The target is a plastocyanin/azurin family copper-binding protein from Halobacteria.

Target sequence: MAQETVKMEEYSFDPVRKTVSPDTAVVWKNVGSASHVVDSVQFHDVADQWQLRTQVLRSGDSAVYEFSEEGIYEYYCGLQGEDMCGVVLVGDVSLSKRLPCE

Starting nanobody sequence (both chains are numbered sequentially): QVQLQESGGGLVQAGGSLRLSCAASEHISNILVLGWFRQAPGKEREFVAAIDLFEGSKYYADSVKGRFTISRDNAKRTQYLQMSSLKPEDTAVYYCAASNIFSKDGDPSTYNYWGQGTQVTVSS

Structure prediction before any mutation:
């Protein structure tokens, strides 16, 4: 299974948009000092519904989710609000609309 | 439903060795860490060892460093805790655990899956 990382910085996910192939494990790693969470959300109708709500991730903590199906999977940090958000693009998909954090 | 099952516990003399095994009944999605904890009577459950499945890093409590080794079999859904130079203070119920969260602090509240435990008794 492929493995990819998204960093959680003080006020942002890096990268905001992450493209991966199906059957990829994405690891969110908190490299900042603030605590964060990864909460699934559907900002746009074209995005897929999914379920992720991590526990609080303190500095140095990580969380993982395995993406098996093509789609558009939006999320945000529930502690910071929608100004800290991102999307995982699985497979040959694209999101032409802007995210709240863009 | 995923179940974790420990085996290999028992009675051993001080200075001896034991190898604990932990098997998962089926594949567990979204697992980042495998770990071992222990609990002696009247004490809180404490961290023993963990292995990060993404980076492969291994972590040990200071009290077991150099004596215990965590490992896993890539072909099987099984992890191991090799215990050497055992001391009476290692006497405890040992639990294997797994989580989609990794924290270096060894916090048991971050672990999602737990086994039922296996007793290790070290006699003097």
């Amino acid at each position: 299974m492929a493995q990819e990382t998204v960093k959680m910085e003080e006020y942002s996910f890096d990268p905001v948009r992450k493209t991966v192939s199906p059957d990829t494990a994405v690891v969110w790693k908190n490299v900042g000092s603030a605590s964060h969470v990864v909460d699934s959300v559907q900002f746009h109708d074209v995005a897929d519904q999914w379920q992720l709500r991590t526990q609080v991730l303190r500095s140095g903590d990580s969380a993982v989710y395995e993406f098996s199906e093509e789609g558009i999977y939006e999320y945000y940090c529930g502690l910071q609000g929608e100004d800290m958000c991102g999307v995982v693009l699985v497979g040959d998909v694209s999101l032409s609309k802007r995210l709240p954090c863009e | 439903q995923v179940q974790l099952q420990e085996s290999g516990g028992g009675l051993v003399q001080a200075g001896g060795s034991l190898r604990l095994s932990c098997a998962a009944s089926e594949h567990i999605s979204n697992i980042l860490v495998l770990g071992w904890f222990r609990q002696a009577p009247g004490k809180e459950r404490e961290f023993v060892a963990a292995i990060d499945l993404f980076e492969g890093s291994k972590y040990y409590a200071d009290s077991v460093k150099g004596r215990f080794t965590i490992s896993r079999d890539n072909a099987k859904r099984t992890q191991y805790l090799q215990m050497s130079s055992l001391k009476p203070e290692d006497t405890a119920v040992y639990y294997c655990a797994a989580s989609n969260i990794f924290s270096k602090d060894g916090d048991p509240s971050t672990y999602n899956y737990w086994g039922q435990g296996t007793q290790v008794t070290v006699s003097s």

Every structure and effect described here is computed, and none rests on a binding measurement.

## Design 1: position 110

The predicted outcome of T110→S is no real change in binding to the target. Both residues only graze target Q55 from CDR3, so the threonine methyl group appears dispensable. The starting nanobody remains the parent sequence, the best design so far and the one to which each replacement is applied.

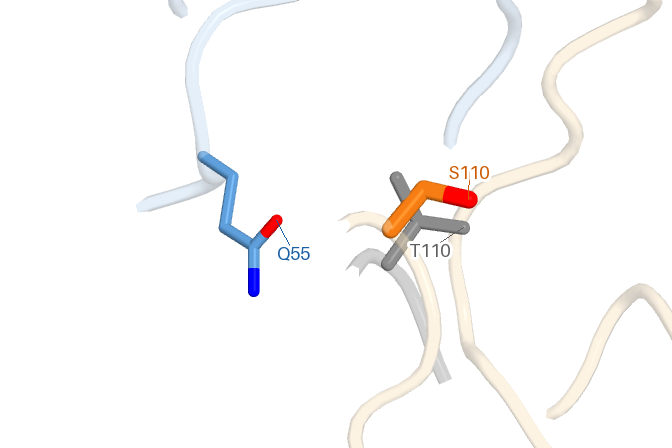
Binder T110→S beside target Q55, with the old side chain in gray, the new one in orange and target residues in blue. In every panel, a dashed line is a polar contact in that particular model; only those that persist from model to model count as bonds in the text.

## Design 2: positions 30, 100 and 103

With N30→V, N100→T and S103→N together, the modelled interaction is severely undermined. In the parent sequence, N30 of CDR1 packs against target Y65 and hydrogen-bonds with E66. In CDR3, N100 pairs its backbone with that of target V64, and S103 hydrogen-bonds to target R58 and D61. The variant has no reliable pose, and this design cannot apportion the loss among its replacements.

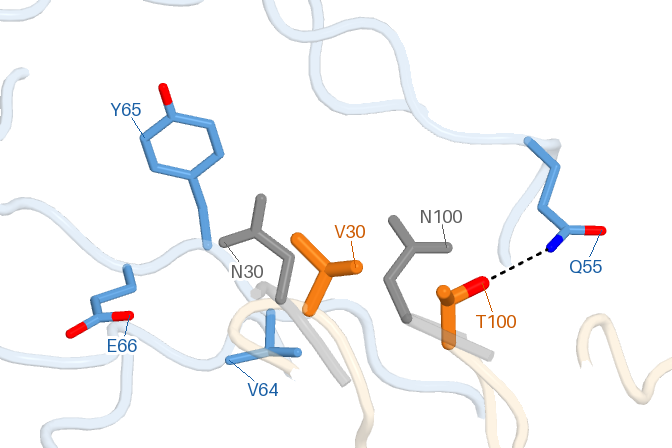
Binder N30→V and N100→T with target Q55, V64, Y65 and E66.

## Design 3: position 30

N30→Y leaves the predicted hold on the target far looser than that of the parent sequence. Asparagine uses both its own backbone and its side chain to engage target E66. Tyrosine probably cannot put a polar group in the same place, and no dependable complex emerges.

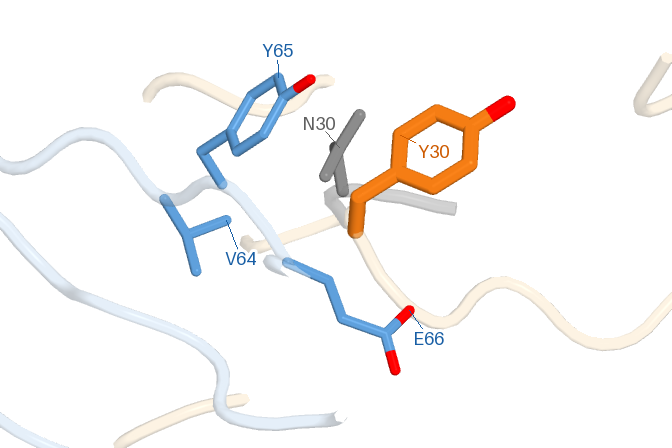
Binder N30→Y with target V64, Y65 and E66.

## Design 4: position 100

For the N100→F variant, we would expect much weaker binding than for the parent sequence. Its placement on the target is uncertain. Because N100 bonds to target V64 through the backbone, its side chain may matter indirectly, by shaping CDR3.

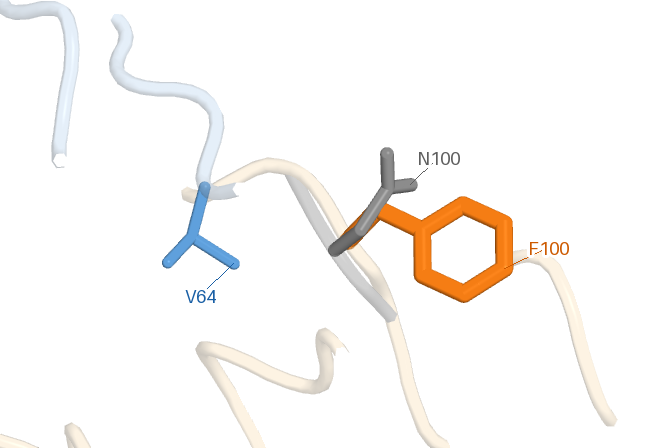
Binder N100→F with target V64.

## Design 5: position 31

The computed affinity of the I31→E variant comes out far behind that of the parent sequence. I31, in CDR1, only brushes target V64 and E66, yet the variant does not dock convincingly. A carboxylate might be repelled by target E66, or the loop may need a nonpolar residue here.

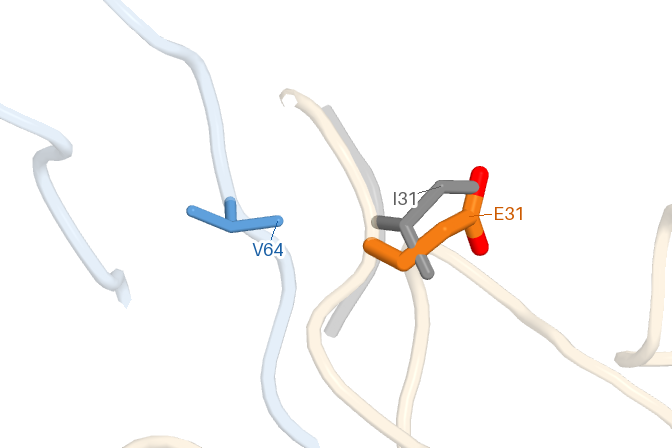
Binder I31→E with target V64.

## Design 6: position 29

The predicted outcome of S29→L is a large loss of binding. S29, in CDR1, has only marginal contact with target E66, which does little to explain why the variant lacks a settled pose. Leucine may be too bulky for this part of the loop.

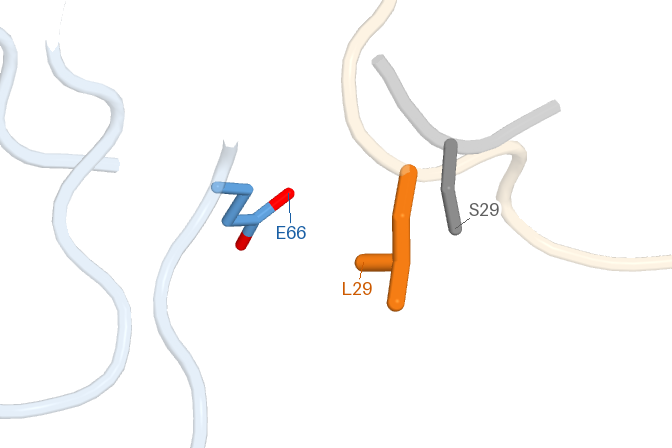
Binder S29→L with target E66.

## Design 7: position 28

Due to I28→T, the modelled interaction is greatly undermined. I28 makes no persistent contact with the target, and the variant cannot be placed with confidence. One possibility is that isoleucine anchors CDR1 against the nanobody core, a role less suited to a smaller, polar residue.

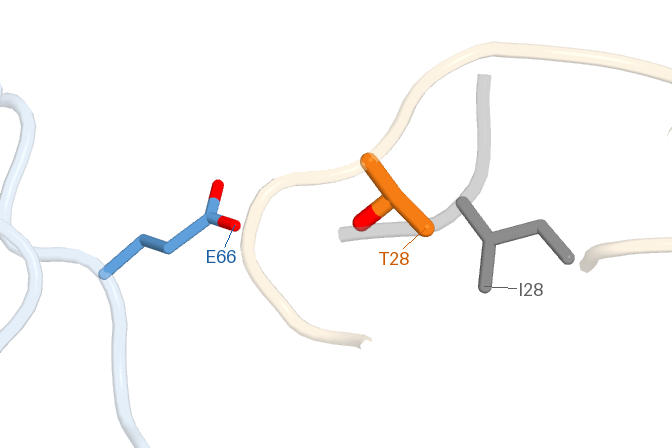
Binder I28→T near target E66, with the variant superimposed on the pose of the parent sequence.

## Design 8: position 100

N100→T leaves the predicted hold on the target far looser. Threonine could in principle keep the backbone hydrogen bond to target V64, but no reliable pose results. As with phenylalanine, the loop may be losing a geometry that asparagine supports. This replacement alone is enough to give a loss like that of design 2.

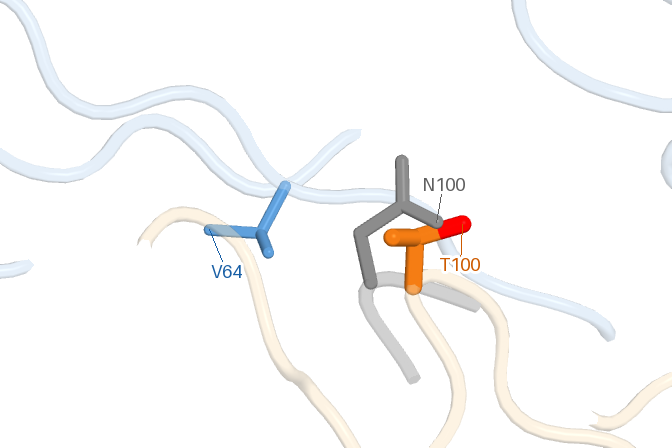
Binder N100→T with target V64.

## Design 9: position 101

For the I101→H variant, we would expect binding on par with the parent sequence. I101, in CDR3, packs against target L57. Histidine keeps that contact, adds packing on target Q55 and hydrogen-bonds to target D61. The cost of partly burying a polar ring may offset these additions, and I101 is retained.

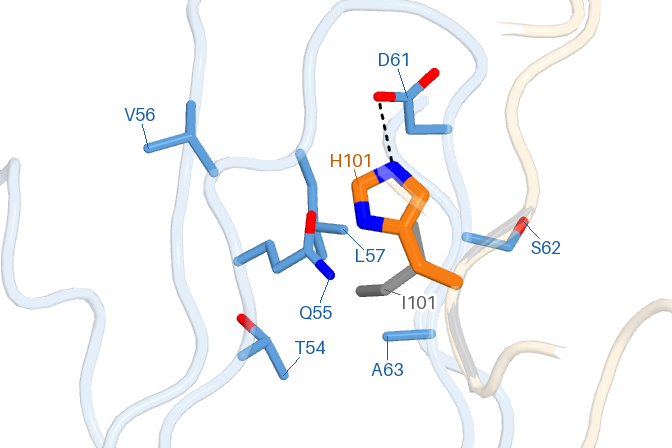
Binder I101→H with target T54, Q55, V56, L57, D61, S62 and A63.

## Design 10: position 30

The computed affinity of the N30→T variant falls far behind that of the parent sequence, and its pose is unresolved. Threonine is small and polar, but its hydroxyl may not reach the backbone of target E66. Together with the tyrosine result, this suggests that the length and amide group of asparagine both matter.

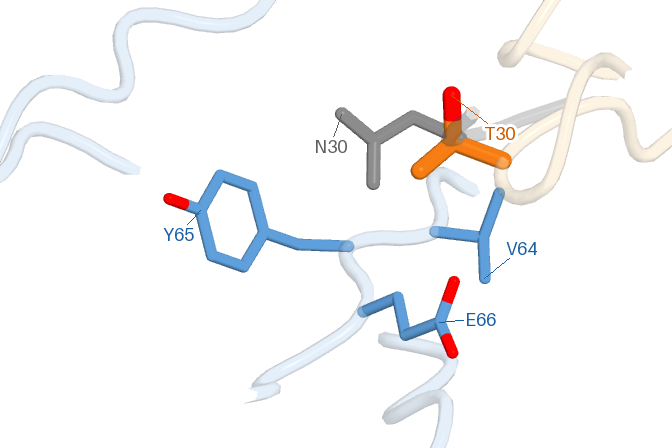
Binder N30→T with target V64, Y65 and E66.

## Design 11: position 103

The predicted outcome of S103→D is a large loss of binding, with no dependable pose. The serine hydroxyl bonds to both target R58 and D61. Aspartate could complement the arginine, but it cannot ordinarily donate a hydrogen bond and would probably repel target D61.

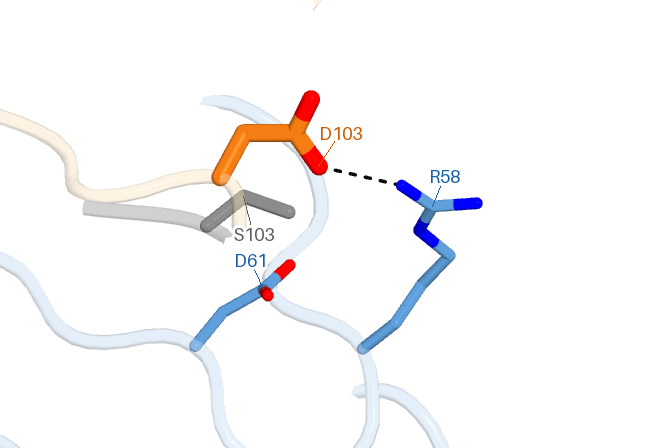
Binder S103→D with target R58 and D61.

## Design 12: position 105

Due to D105→L, the modelled interaction is severely undermined. D105, in CDR3, forms a salt bridge with target R58 that leucine cannot make. The variant does not dock convincingly, which suggests that this charge pair helps secure the loop.

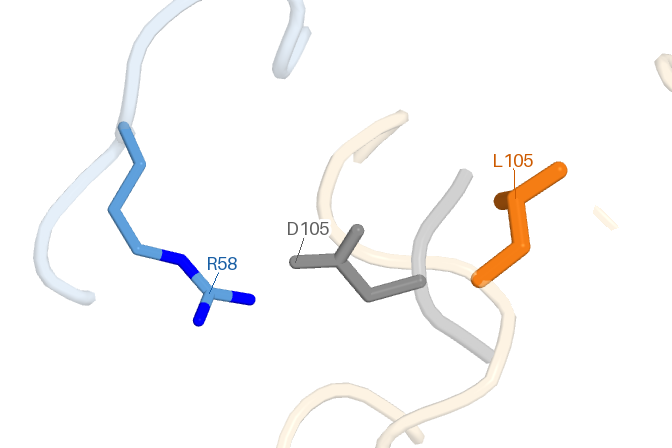
Binder D105→L with target R58, with the variant superimposed on the pose of the parent sequence.

## Design 13: position 32

L32→I leaves the predicted hold on the target tighter than that of the parent sequence. From CDR1, leucine packs against target S62, A63 and V64, whereas isoleucine packs against V27 and V64. Branching closer to the backbone appears to fit this pair of valines better. The variant becomes the parent sequence.

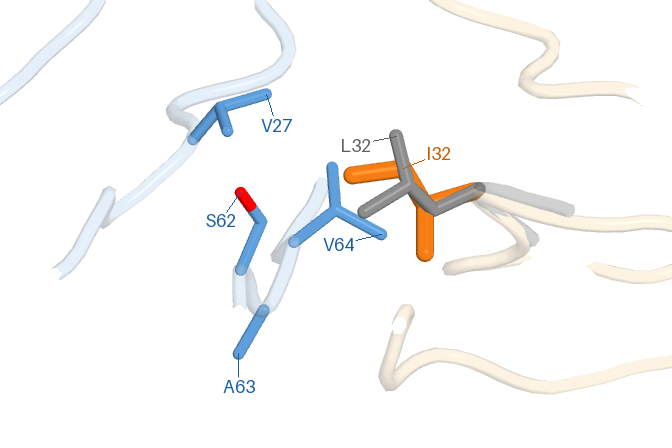
Binder L32→I with target V27, S62, A63 and V64.

## Design 14: position 54

For the F54→I variant, we would expect much weaker binding than for the new parent sequence. F54, in CDR2, lies against target Q3 and V27, while the variant has no settled pose. Isoleucine is also hydrophobic, so the breadth of the aromatic ring is probably what counts.

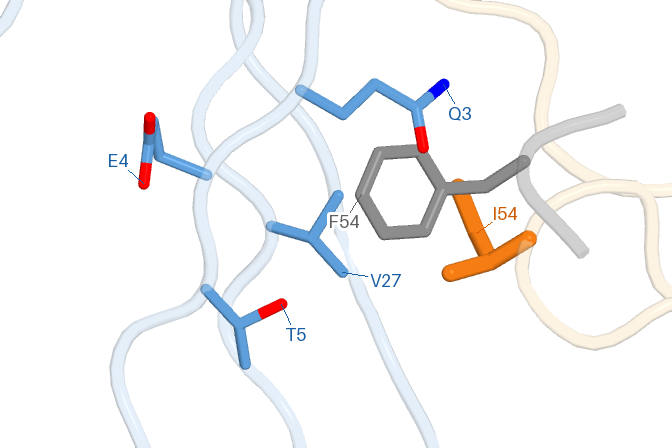
Binder F54→I with target Q3, E4, T5 and V27.

## Design 15: positions 29, 31 and 110

The computed affinity of the variant carrying S29→P, I31→V and T110→N comes out ahead of that of the parent sequence. The contacts stay slight: P29 with target E66, V31 with target V64 and E66, and N110 with target Q55. Proline may stiffen CDR1 without the reach of leucine, and valine, unlike glutamate, keeps position 31 nonpolar. No single replacement can be credited, and all three are carried forward.

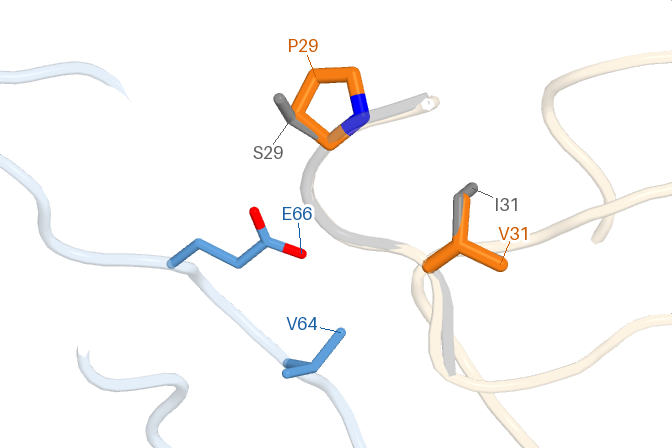
Binder I31→V and S29→P with target V64 and E66.

## Design 16: position 52

The predicted outcome of D52→N is a gain in binding. Neither residue makes lasting contact with the target, so the interface offers no direct explanation. Removing a negative charge from CDR2 may ease the approach to an acidic target or help the loop settle. N52 enters the parent sequence.

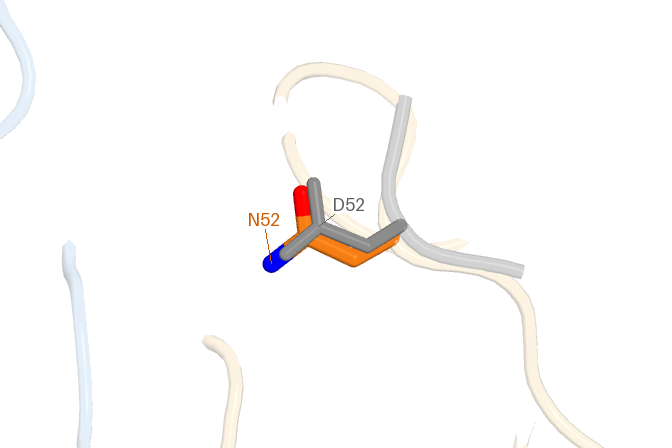
Binder D52→N, with no target residue near enough to be drawn.

## Design 17: positions 32, 54 and 100

With I32→E, F54→I and N100→R together, the modelled interaction is greatly undermined. E32 hydrogen-bonds to target S62 and the backbone of A63 but gives up packing on V27. F54 by now covers target Q3, A25, V27 and V64, of which I54 misses A25. R100 loses the backbone bond to target V64, and binder I101 no longer packs on target T54. The new polar contacts apparently do not compensate, although the separate effects are unresolved.

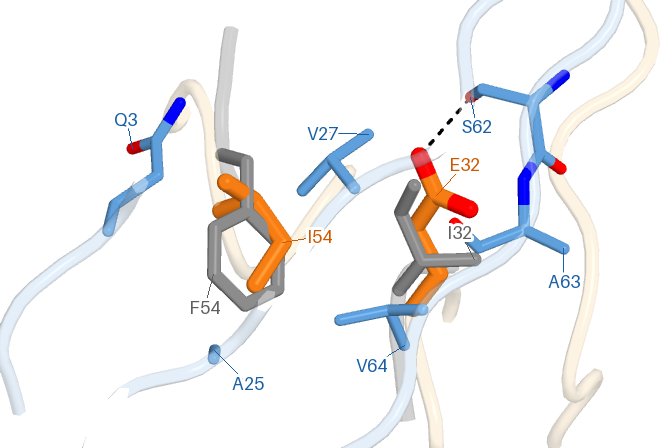
Binder I32→E and F54→I with target Q3, A25, V27, S62, A63 and V64.

## Design 18: position 102

F102→L leaves the predicted hold on the target far looser. The backbone hydrogen bond from this CDR3 position to target S62 survives, but neighbouring binder I101 loses its packing on target T54. The ring may therefore help to position the loop.

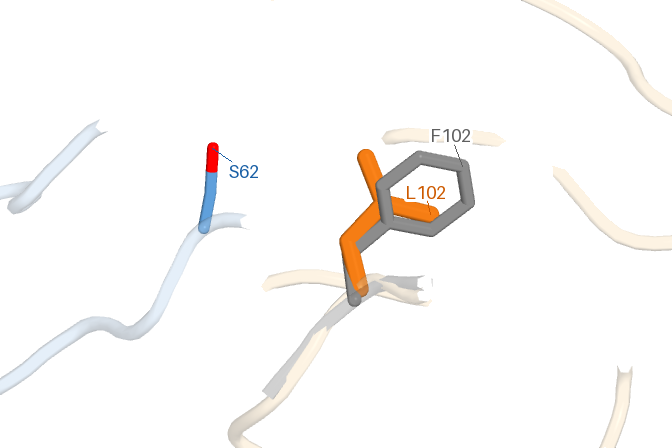
Binder F102→L with target S62.

## Design 19: positions 53, 99 and 100

For the variant carrying L53→T, S99→A and N100→F, we would expect weaker binding than for the parent sequence. T53 in CDR2 just reaches target Q3, while A99 in CDR3, like serine, has no stable target contact. F100 skims target S62, A63 and V64 without the backbone bond to V64. Binder N30 gains packing on target V64, I32 trades target V27 for A63, and I101 loses target T54 and A63. The loss is consistent with design 4, but cannot be assigned to F100 alone.

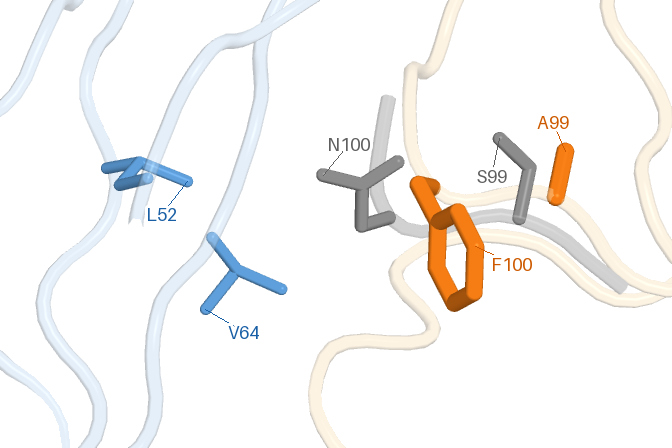
Binder N100→F and S99→A with target L52 and V64.

## What the predictions favor

Design 16 is the best overall, with a confidently modelled interface and far better predicted binding than the starting nanobody. It carries S29→P, I31→V, L32→I, D52→N and T110→N.

Final sequence: QVQLQESGGGLVQAGGSLRLSCAASEHIPNVIVLGWFRQAPGKEREFVAAINLFEGSKYYADSVKGRFTISRDNAKRTQYLQMSSLKPEDTAVYYCAASNIFSKDGDPSNYNYWGQGTQVTVSS

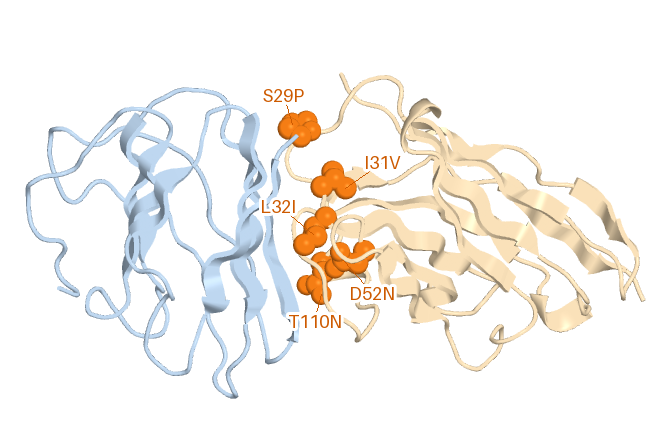
The final complex, with the target in pale blue, the binder in pale orange and side chains that differ from the start as orange spheres.

The predictions favor a binder that pairs its backbone with the target strand from S62 to E66, using N30, N100 and F102. Their side chains matter too, since every design that alters one is predicted to bind less well. Nonpolar contact comes from a branched aliphatic I32 and an aromatic F54 over target V27 and V64, and from I101 against target T54, L57 and A63, where histidine was also tolerated in the starting design.

Around this core, the model favors a small hydroxyl at binder 103 for target D61 and an acid at binder 105 for target R58. Binder E55 pairs with target K29, and binder H27 and S109 hydrogen-bond to target E66 and Q55, respectively, though none of these positions was varied.

The predictions argue against acids at binder 31 and 103, leucine at 29, threonine at 28, and aliphatic substitutes for F54 or F102. They favor keeping the polar anchors while adjusting shape at the nonpolar patch and making modest changes in the supporting loops, such as a neutral amide at binder 52.